# A nanobody against a Nonomuraea NUDIX domain protein

The binder covered a surface of strands, loops and a helical edge on a NUDIX domain-containing protein from Nonomuraea. Tryptophan, methionine and leucine side chains lay there among charged residues.

Target: MPGSAGALVFVGGQALLLWRDPSGWEIPLGEIGPGEDAQVAAARHVEEQTGWRPGPLQPLIRVRSAGDDHAIFVANRASPGAEERRTMWVPVLRVQELIDEQAITSATTTAALLYQLADLLQVRAVH

Starting nanobody: EVQLVESGGGLVQPGGSLRLSCAASGGTSFRGTIGWFRQAPGKEREFVAAIIVKLQATAYADSVKGRFTISADNSKNTAYLQMNSLKPEDTAVYYCAKLHANQDDDWGQGTLVTVSS

Here is the predicted structure of the unmutated complex.
């Protein structure tokens, strides 16, 4: 059972990241509240942490590591809210450069972005 | 570690423009995430803009979006903040920083911008 939920907001080939001190650029992610559905928690964290309102969410990947269990969703639509935060849209096709530059160090964010990249590349191979 | 030196601050009238520079000394490559922050008297330091140099991807605080532009020239080891349509509330000491994941950030000493008639 996951303790945290987050979302990769992926629009037009770009992912929405926020700066989280000290870890670097990350997807929105946070705890699932008592009795809260993971998908609802993920959408809430996107809006609270970035100011963007995500469209419908779908499961993307489950990331488990020592003591952590993160349910990650993807949203393919989003609209800006009234108050944006320290956020940046980055092209998923260039995510390896972000990792090489140590702009992204979170295992969960790295896994989500690479998983989305793999899925994107399979689609672009025209199957 | 990088030493950062800001320049370009000064006194300007409302509606005016300034271009701030942030030069990295010591000869290291100007890479990663470079940010601009500002601190008005009696206030907490606040985020203004950031750029991931290699990607040229940018982020801005809502209060400056559309008026300020961050850029970086890796060949000159320099980042810039073009500030247009300046307002009295933009008055602050402006700092550039090299932001690091999982270690202390590098900060410049700051440059004062005063927007006043």
């Amino acid at each position: 059972m996951p303790g945290s939920a987050g979302a990769l907001v992926f629009v037009g080939g770009q992912a929405l990241l926020l700066w989280r001190d000290p870890s670097g650029w990350e997807i929105p992610l946070g705890e699932i509240g008592p009795g809260e559905d993971a998908q609802v928690a993920a959408a809430r964290h996107v809006e609270e942490q970035t100011g963007w309102r995500p469209g419908p969410l779908q499961p993307l990947i489950r990331v488990r590591s020592a003591g952590d269990d993160h349910a990650i969703f993807v949203a393919n639509r989003a609209s800006p809210g009234a108050e944006e935060r320290r956020t940046m849209w980055v092209p998923v096709l260039r995510v390896q450069e972000l990792i090489d530059e140590q702009a992204i160090t979170s295992a969960t964010t790295t896994a989500a972005l690479l998983y989305q990249l793999a899925d994107l590349l399979q689609v672009r191979a025209v199957h | 570690e990088v030493q950062l030196v800001e320049s370009g601050g000064g006194l300007v009238q409302p509606g005016g423009s300034l271009r701030l520079s942030c030069a990295a000394s010591g000869g290291t490559s100007f890479r990663g995430t470079i940010g601009w922050f500002r601190q008005a008297p009696g206030k907490e330091r606040e985020f203004v803009a950031a750029i991931i140099v290699k990607l040229q991807a940018t982020a801005y605080a809502d209060s400056v979006k559309g008026r300020f532009t961050i850029s970086a020239d890796n060949s000159k080891n320099t980042a810039y903040l073009q500030m247009n349509s300046l307002k009295p509330e933009d008055t602050a000491v402006y700092y550039c920083a090299k932001l690091h994941a999982n270690q202390d950030d590098d900060w410049g000493q700051g440059t004062l911008v005063t927007v006043s008639s």

All structures and binding effects were computed, and none was measured. Numbering runs sequentially along each chain and follows no antibody scheme. Each variant carried one binder mutation and was compared with the reference, the best design up to that point.

## Around target Trp25 and Met88

T33I replaced a CDR1 threonine that hydrogen-bonded to target Trp25 and rested against it. Computationally, the variant bound less well than the reference. No reliable pose emerged. Isoleucine keeps the branched shape but has no hydroxyl, so the missing hydrogen bond was a plausible cause.

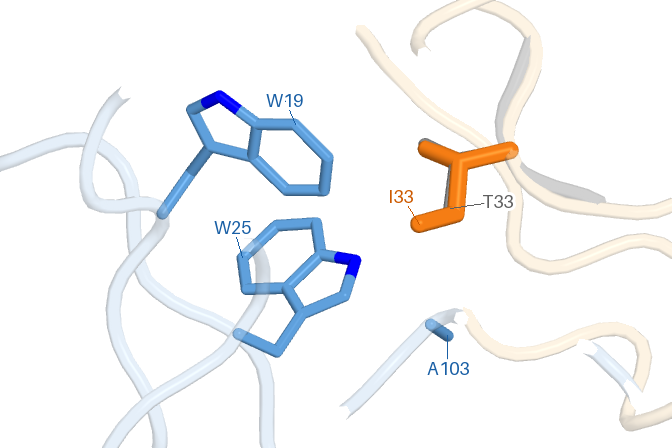
T33I laid onto the reference pose near target Trp19, Trp25 and Ala103, with the old side chain gray, the new one orange and target residues blue. Here and below, any dashes link polar atoms that lie close in one sampled model; only those that persist from model to model count as bonds in the text.

T33D changed the same partner of Trp25. Predicted binding came out weaker, and the placement was again uncertain. Aspartate can accept hydrogen bonds, but its charge may have been costly to bury against an aromatic ring.

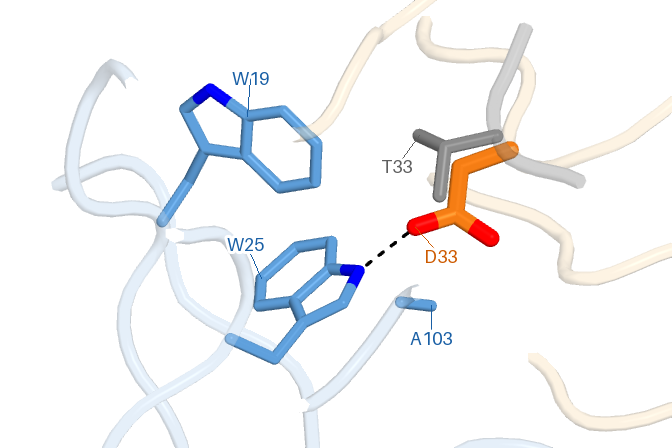
T33D with target Trp19, Trp25 and Ala103.

A57S altered a CDR2 alanine lying against target Met88. Modelled binding improved, and the variant became the reference. Serine kept the Met88 contact and showed no new partner in this model, leaving the gain unexplained.

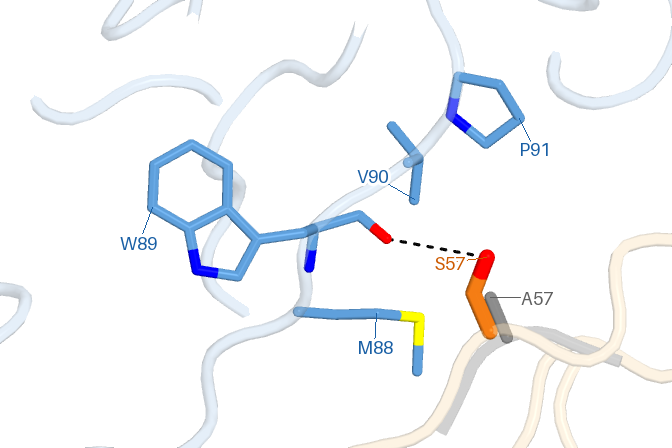
A57S beside target Met88, Trp89, Val90 and Pro91.

T33A shortened the threonine, which in this reference touched target Trp19 as well as bonding to Trp25. The mutation seemed strongly unfavorable to predicted binding. The complex could not be modelled with confidence. Together, the three substitutions suggested that the site needed a small, neutral side chain offering both packing and a hydroxyl.

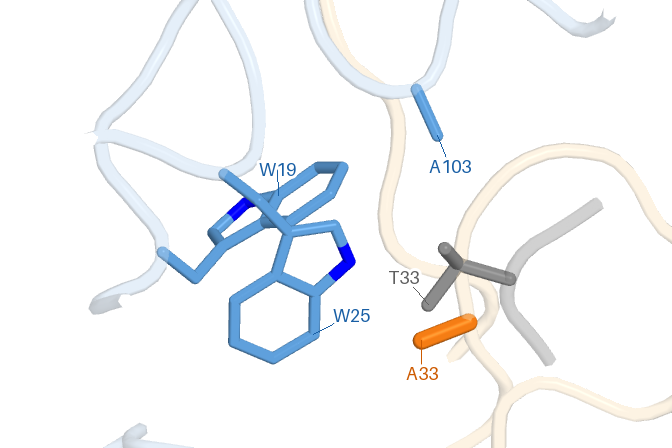
T33A with target Trp19, Trp25 and Ala103.

## CDR2 along the target helix and strand

K54E reversed the charge of a lysine that touched target Glu101 and bonded through the backbone to Arg94. Binding probably deteriorated, according to the prediction. No dependable pose was found. A backbone bond does not require lysine, so repulsion from target Glu97 and Glu101 was the likelier cause.

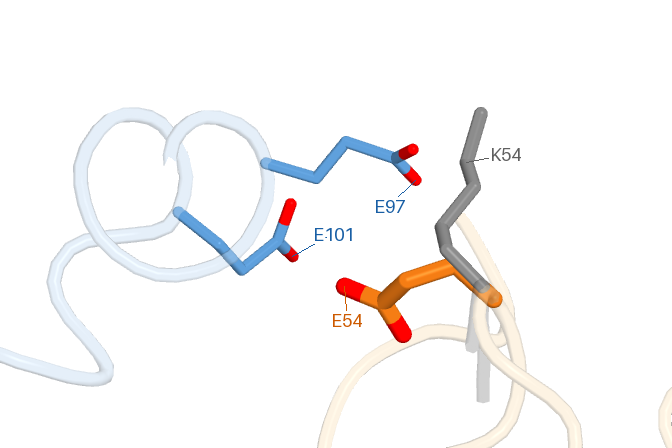
K54E near target Glu97 and Glu101.

L55N exchanged a leucine nestled among target Pro91, Arg94, Glu97 and Leu98. The computed verdict was very unfavorable. The binder's position was left unresolved. Asparagine is close to leucine in size, but its polar amide presumably suited the proline and leucine surfaces poorly.

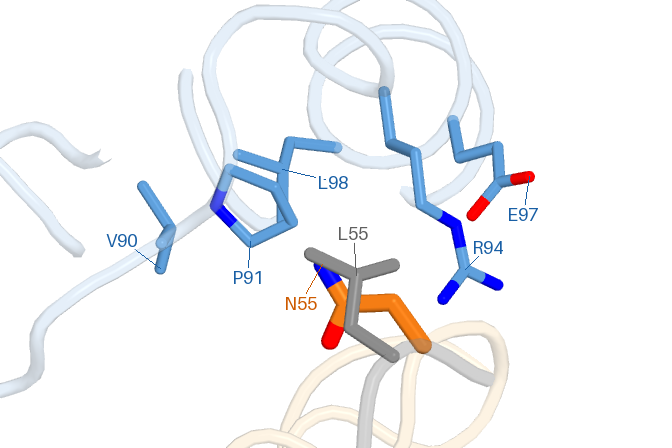
L55N among target Val90, Pro91, Arg94, Glu97 and Leu98.

A50G removed a methyl group that only grazed target Met88. In the calculation, the variant bound comparably to the reference and was not kept. Glycine remained at the fringe of Met88, while binder Asp62 lost its contact with target Glu84. Neither the methyl nor that contact appeared to matter much.

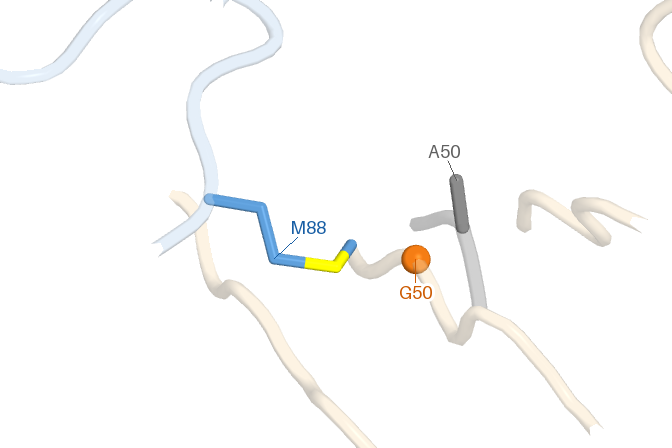
A50G beside target Met88.

A59K put a long, charged side chain in place of another alanine resting on target Met88. Predicted binding came out much weaker. With no trustworthy pose, the cause could only be inferred: lysine may have been too large for the space, and it brought positive charge toward target Arg85 and Arg86.

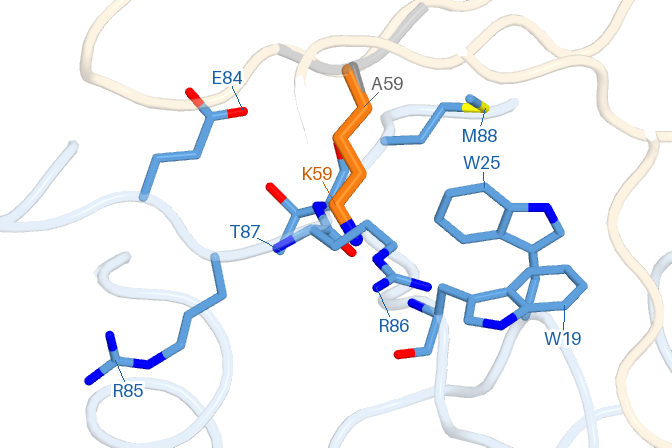
A59K laid onto the reference pose with target Trp19, Trp25 and Glu84 through Met88.

L55Y returned to the leucine that contacted target Pro91, Arg94, Glu97 and Leu98. Relative to the reference, modelled binding deteriorated sharply. No convincing arrangement was obtained. Given the asparagine result, this niche seemed to tolerate neither a polar amide nor a bulky ring.

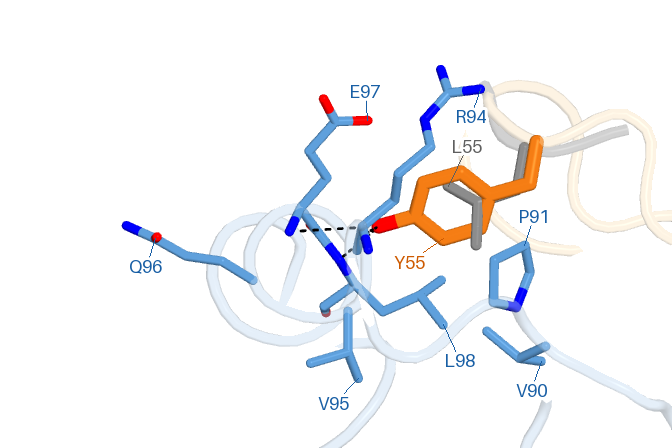
L55Y with target Val90, Pro91 and Arg94 through Leu98.

I52M changed an isoleucine lying against target Trp25, Met88 and Leu98. The mutation seemed inconsequential for predicted binding and was set aside. Methionine kept those partners and also reached Val90. Any benefit from that reach may have been offset by the cost of ordering a flexible chain.

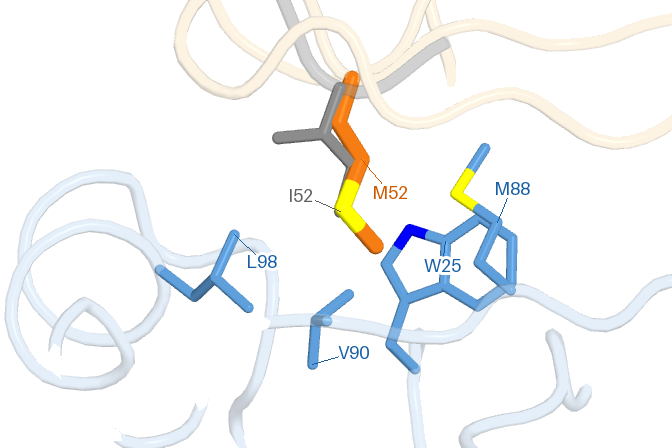
I52M among target Trp25, Met88, Val90 and Leu98.

I52L placed an isomer of isoleucine in the same hydrophobic patch. Binding was predicted to improve greatly, and this variant became the reference, with Ser57 retained. Leucine touched Met88 and Leu98 but no longer packed against Trp25, so the contacts did not account for the gain. Moving the branch one carbon farther from the backbone may have allowed a more relaxed fit.

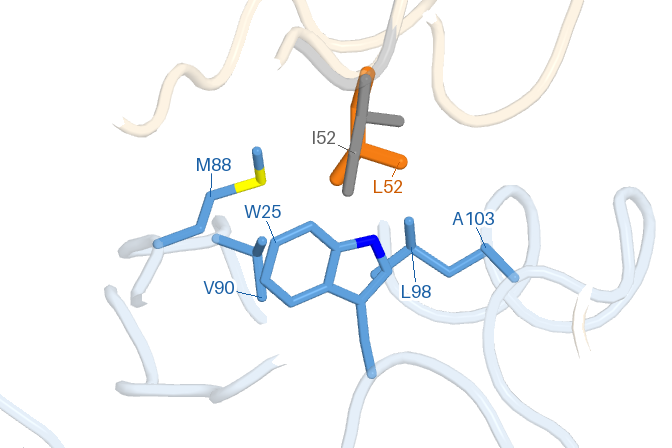
I52L with target Trp25, Met88, Val90, Leu98 and Ala103.

## The CDR loops around the patch

A101G trimmed a CDR3 alanine that sat against target Ser23 and Thr105. The computed verdict was strongly unfavorable. Glycine merely brushed Pro22, Ser23, Gly24, Gln102 and Thr105. The methyl had probably filled a small gap, and its removal may also have loosened the loop.

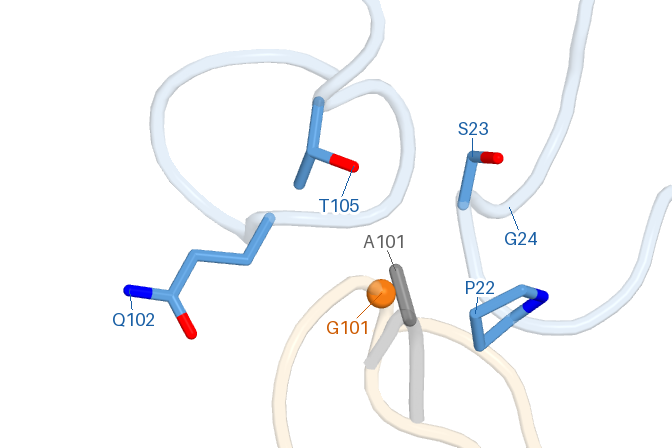
A101G near target Pro22, Ser23, Gly24, Gln102 and Thr105.

G32L added a side chain to a CDR1 glycine that made a backbone hydrogen bond to target Glu101. Computationally, the variant bound far less well than the reference. Its docking was uncertain. Leucine may have crowded the helix or disfavored a backbone shape available to glycine.

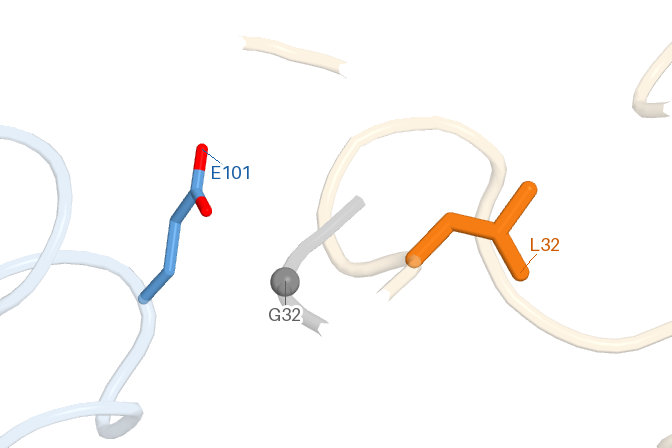
G32L beside target Glu101.

L55V shortened the CDR2 leucine, still in contact with target Pro91, Arg94, Glu97 and Leu98. Predicted binding came out stronger, and the mutation joined Leu52 and Ser57 in the reference. Valine kept all those partners except Glu97. Binder Leu52 now touched Trp25, while binder Gly32 and Lys54 lost their contacts with target Glu101. A smaller nonpolar group may have let CDR2 settle more closely, consistent with the poor showing of asparagine and tyrosine.

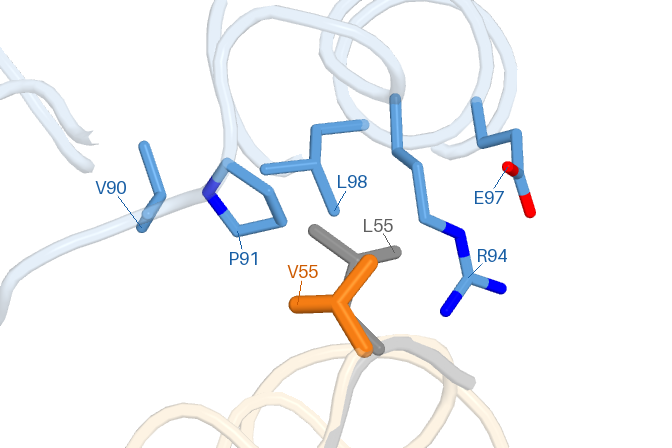
L55V among target Val90, Pro91, Arg94, Glu97 and Leu98.

N102D charged a CDR3 asparagine that hydrogen-bonded to target Thr105 and, backbone to backbone, to Pro22. Modelled binding deteriorated relative to the reference. The Pro22 bond survived and binder Gly32 regained its bond to Glu101, but the Thr105 bond disappeared. The amide's ability to donate a hydrogen bond, or simply its neutrality, probably mattered.

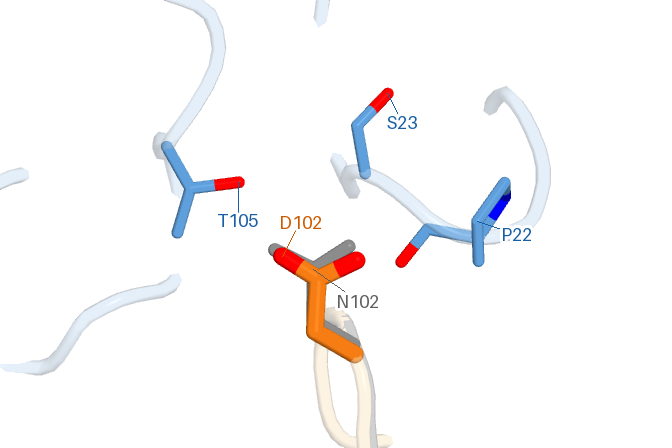
N102D with target Pro22, Ser23 and Thr105.

S57G removed the CDR2 serine side chain. In this reference, the serine touched target Met88 and also hydrogen-bonded to the backbone of Trp89. The mutation seemed unfavorable to predicted binding. Glycine only skimmed both residues and lacked the bond, which suggested in hindsight why serine had outperformed alanine.

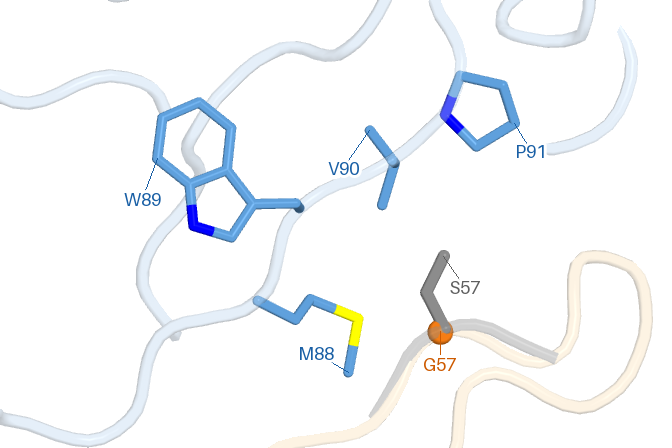
S57G beside target Met88, Trp89, Val90 and Pro91.

L99Y enlarged a CDR3 leucine resting on target Trp19. By the prediction, binding probably deteriorated severely. Tyrosine kept the Trp19 contact and added packing and a hydrogen bond with target Arg86, so the contacts gave no explanation. Accommodating the ring may have strained the surrounding interface.

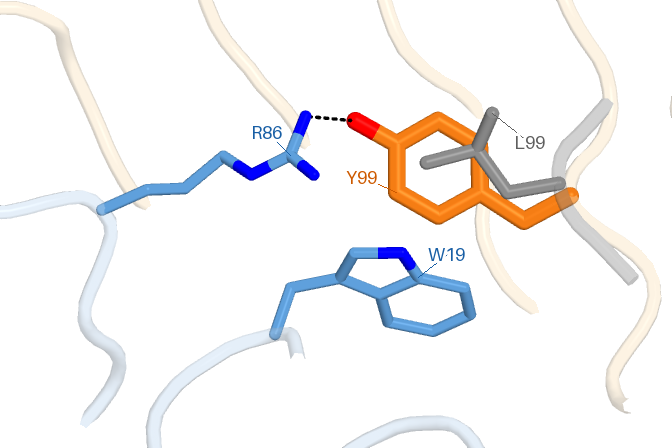
L99Y with target Trp19 and Arg86.

## The interface as a whole

The best design was A57S+I52L+L55V. It was predicted to bind far better than the starting nanobody, and its interface was modelled with confidence. Binder Lys54 formed a salt bridge with target Glu97, and in the framework, Phe47 lay against target Arg86 while Lys65 paired with target Glu84.

Final nanobody: EVQLVESGGGLVQPGGSLRLSCAASGGTSFRGTIGWFRQAPGKEREFVAAILVKVQSTAYADSVKGRFTISADNSKNTAYLQMNSLKPEDTAVYYCAKLHANQDDDWGQGTLVTVSS

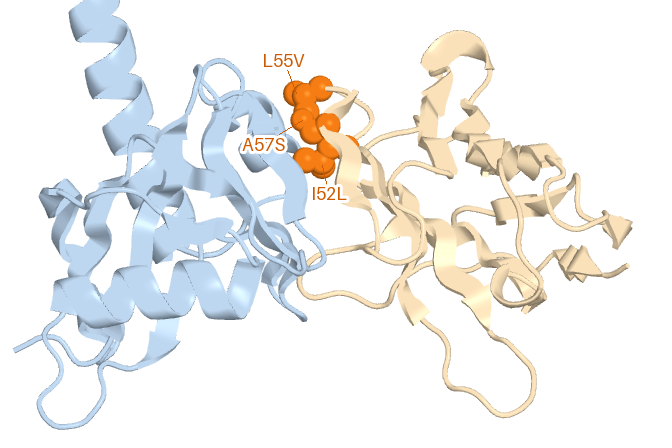
The final complex, with the target pale blue, the binder pale orange and the side chains that differ from the start as orange spheres.

The predictions favored compact aliphatic side chains on the target's hydrophobic surface. These were binder Leu52 against target Trp25, Met88 and Leu98, Val55 against Pro91, Arg94 and Leu98, and Leu99 against Trp19. Small residues were preferred at other close approaches: binder Ala59 on target Met88, Ala101 on Ser23, and Gly32 near the helix.

Around that core, the models favored neutral hydrogen-bonding groups, with binder Thr33 meeting target Trp25, Ser57 meeting the Trp89 backbone, and Asn102 meeting Thr105. Lysine was preferred to glutamate at binder position 54, facing the acidic helix.

The changes to avoid, by these predictions, were acidic residues at binder positions 33, 54 and 102, bulkier residues at 32, 55, 59 and 99, a polar amide at 55, loss of the hydroxyl at 33, and glycine at 57 or 101. Binder position 50 tolerated glycine without benefit. Added contacts alone did not raise predicted binding, and side-chain size and shape appeared to be the better guide.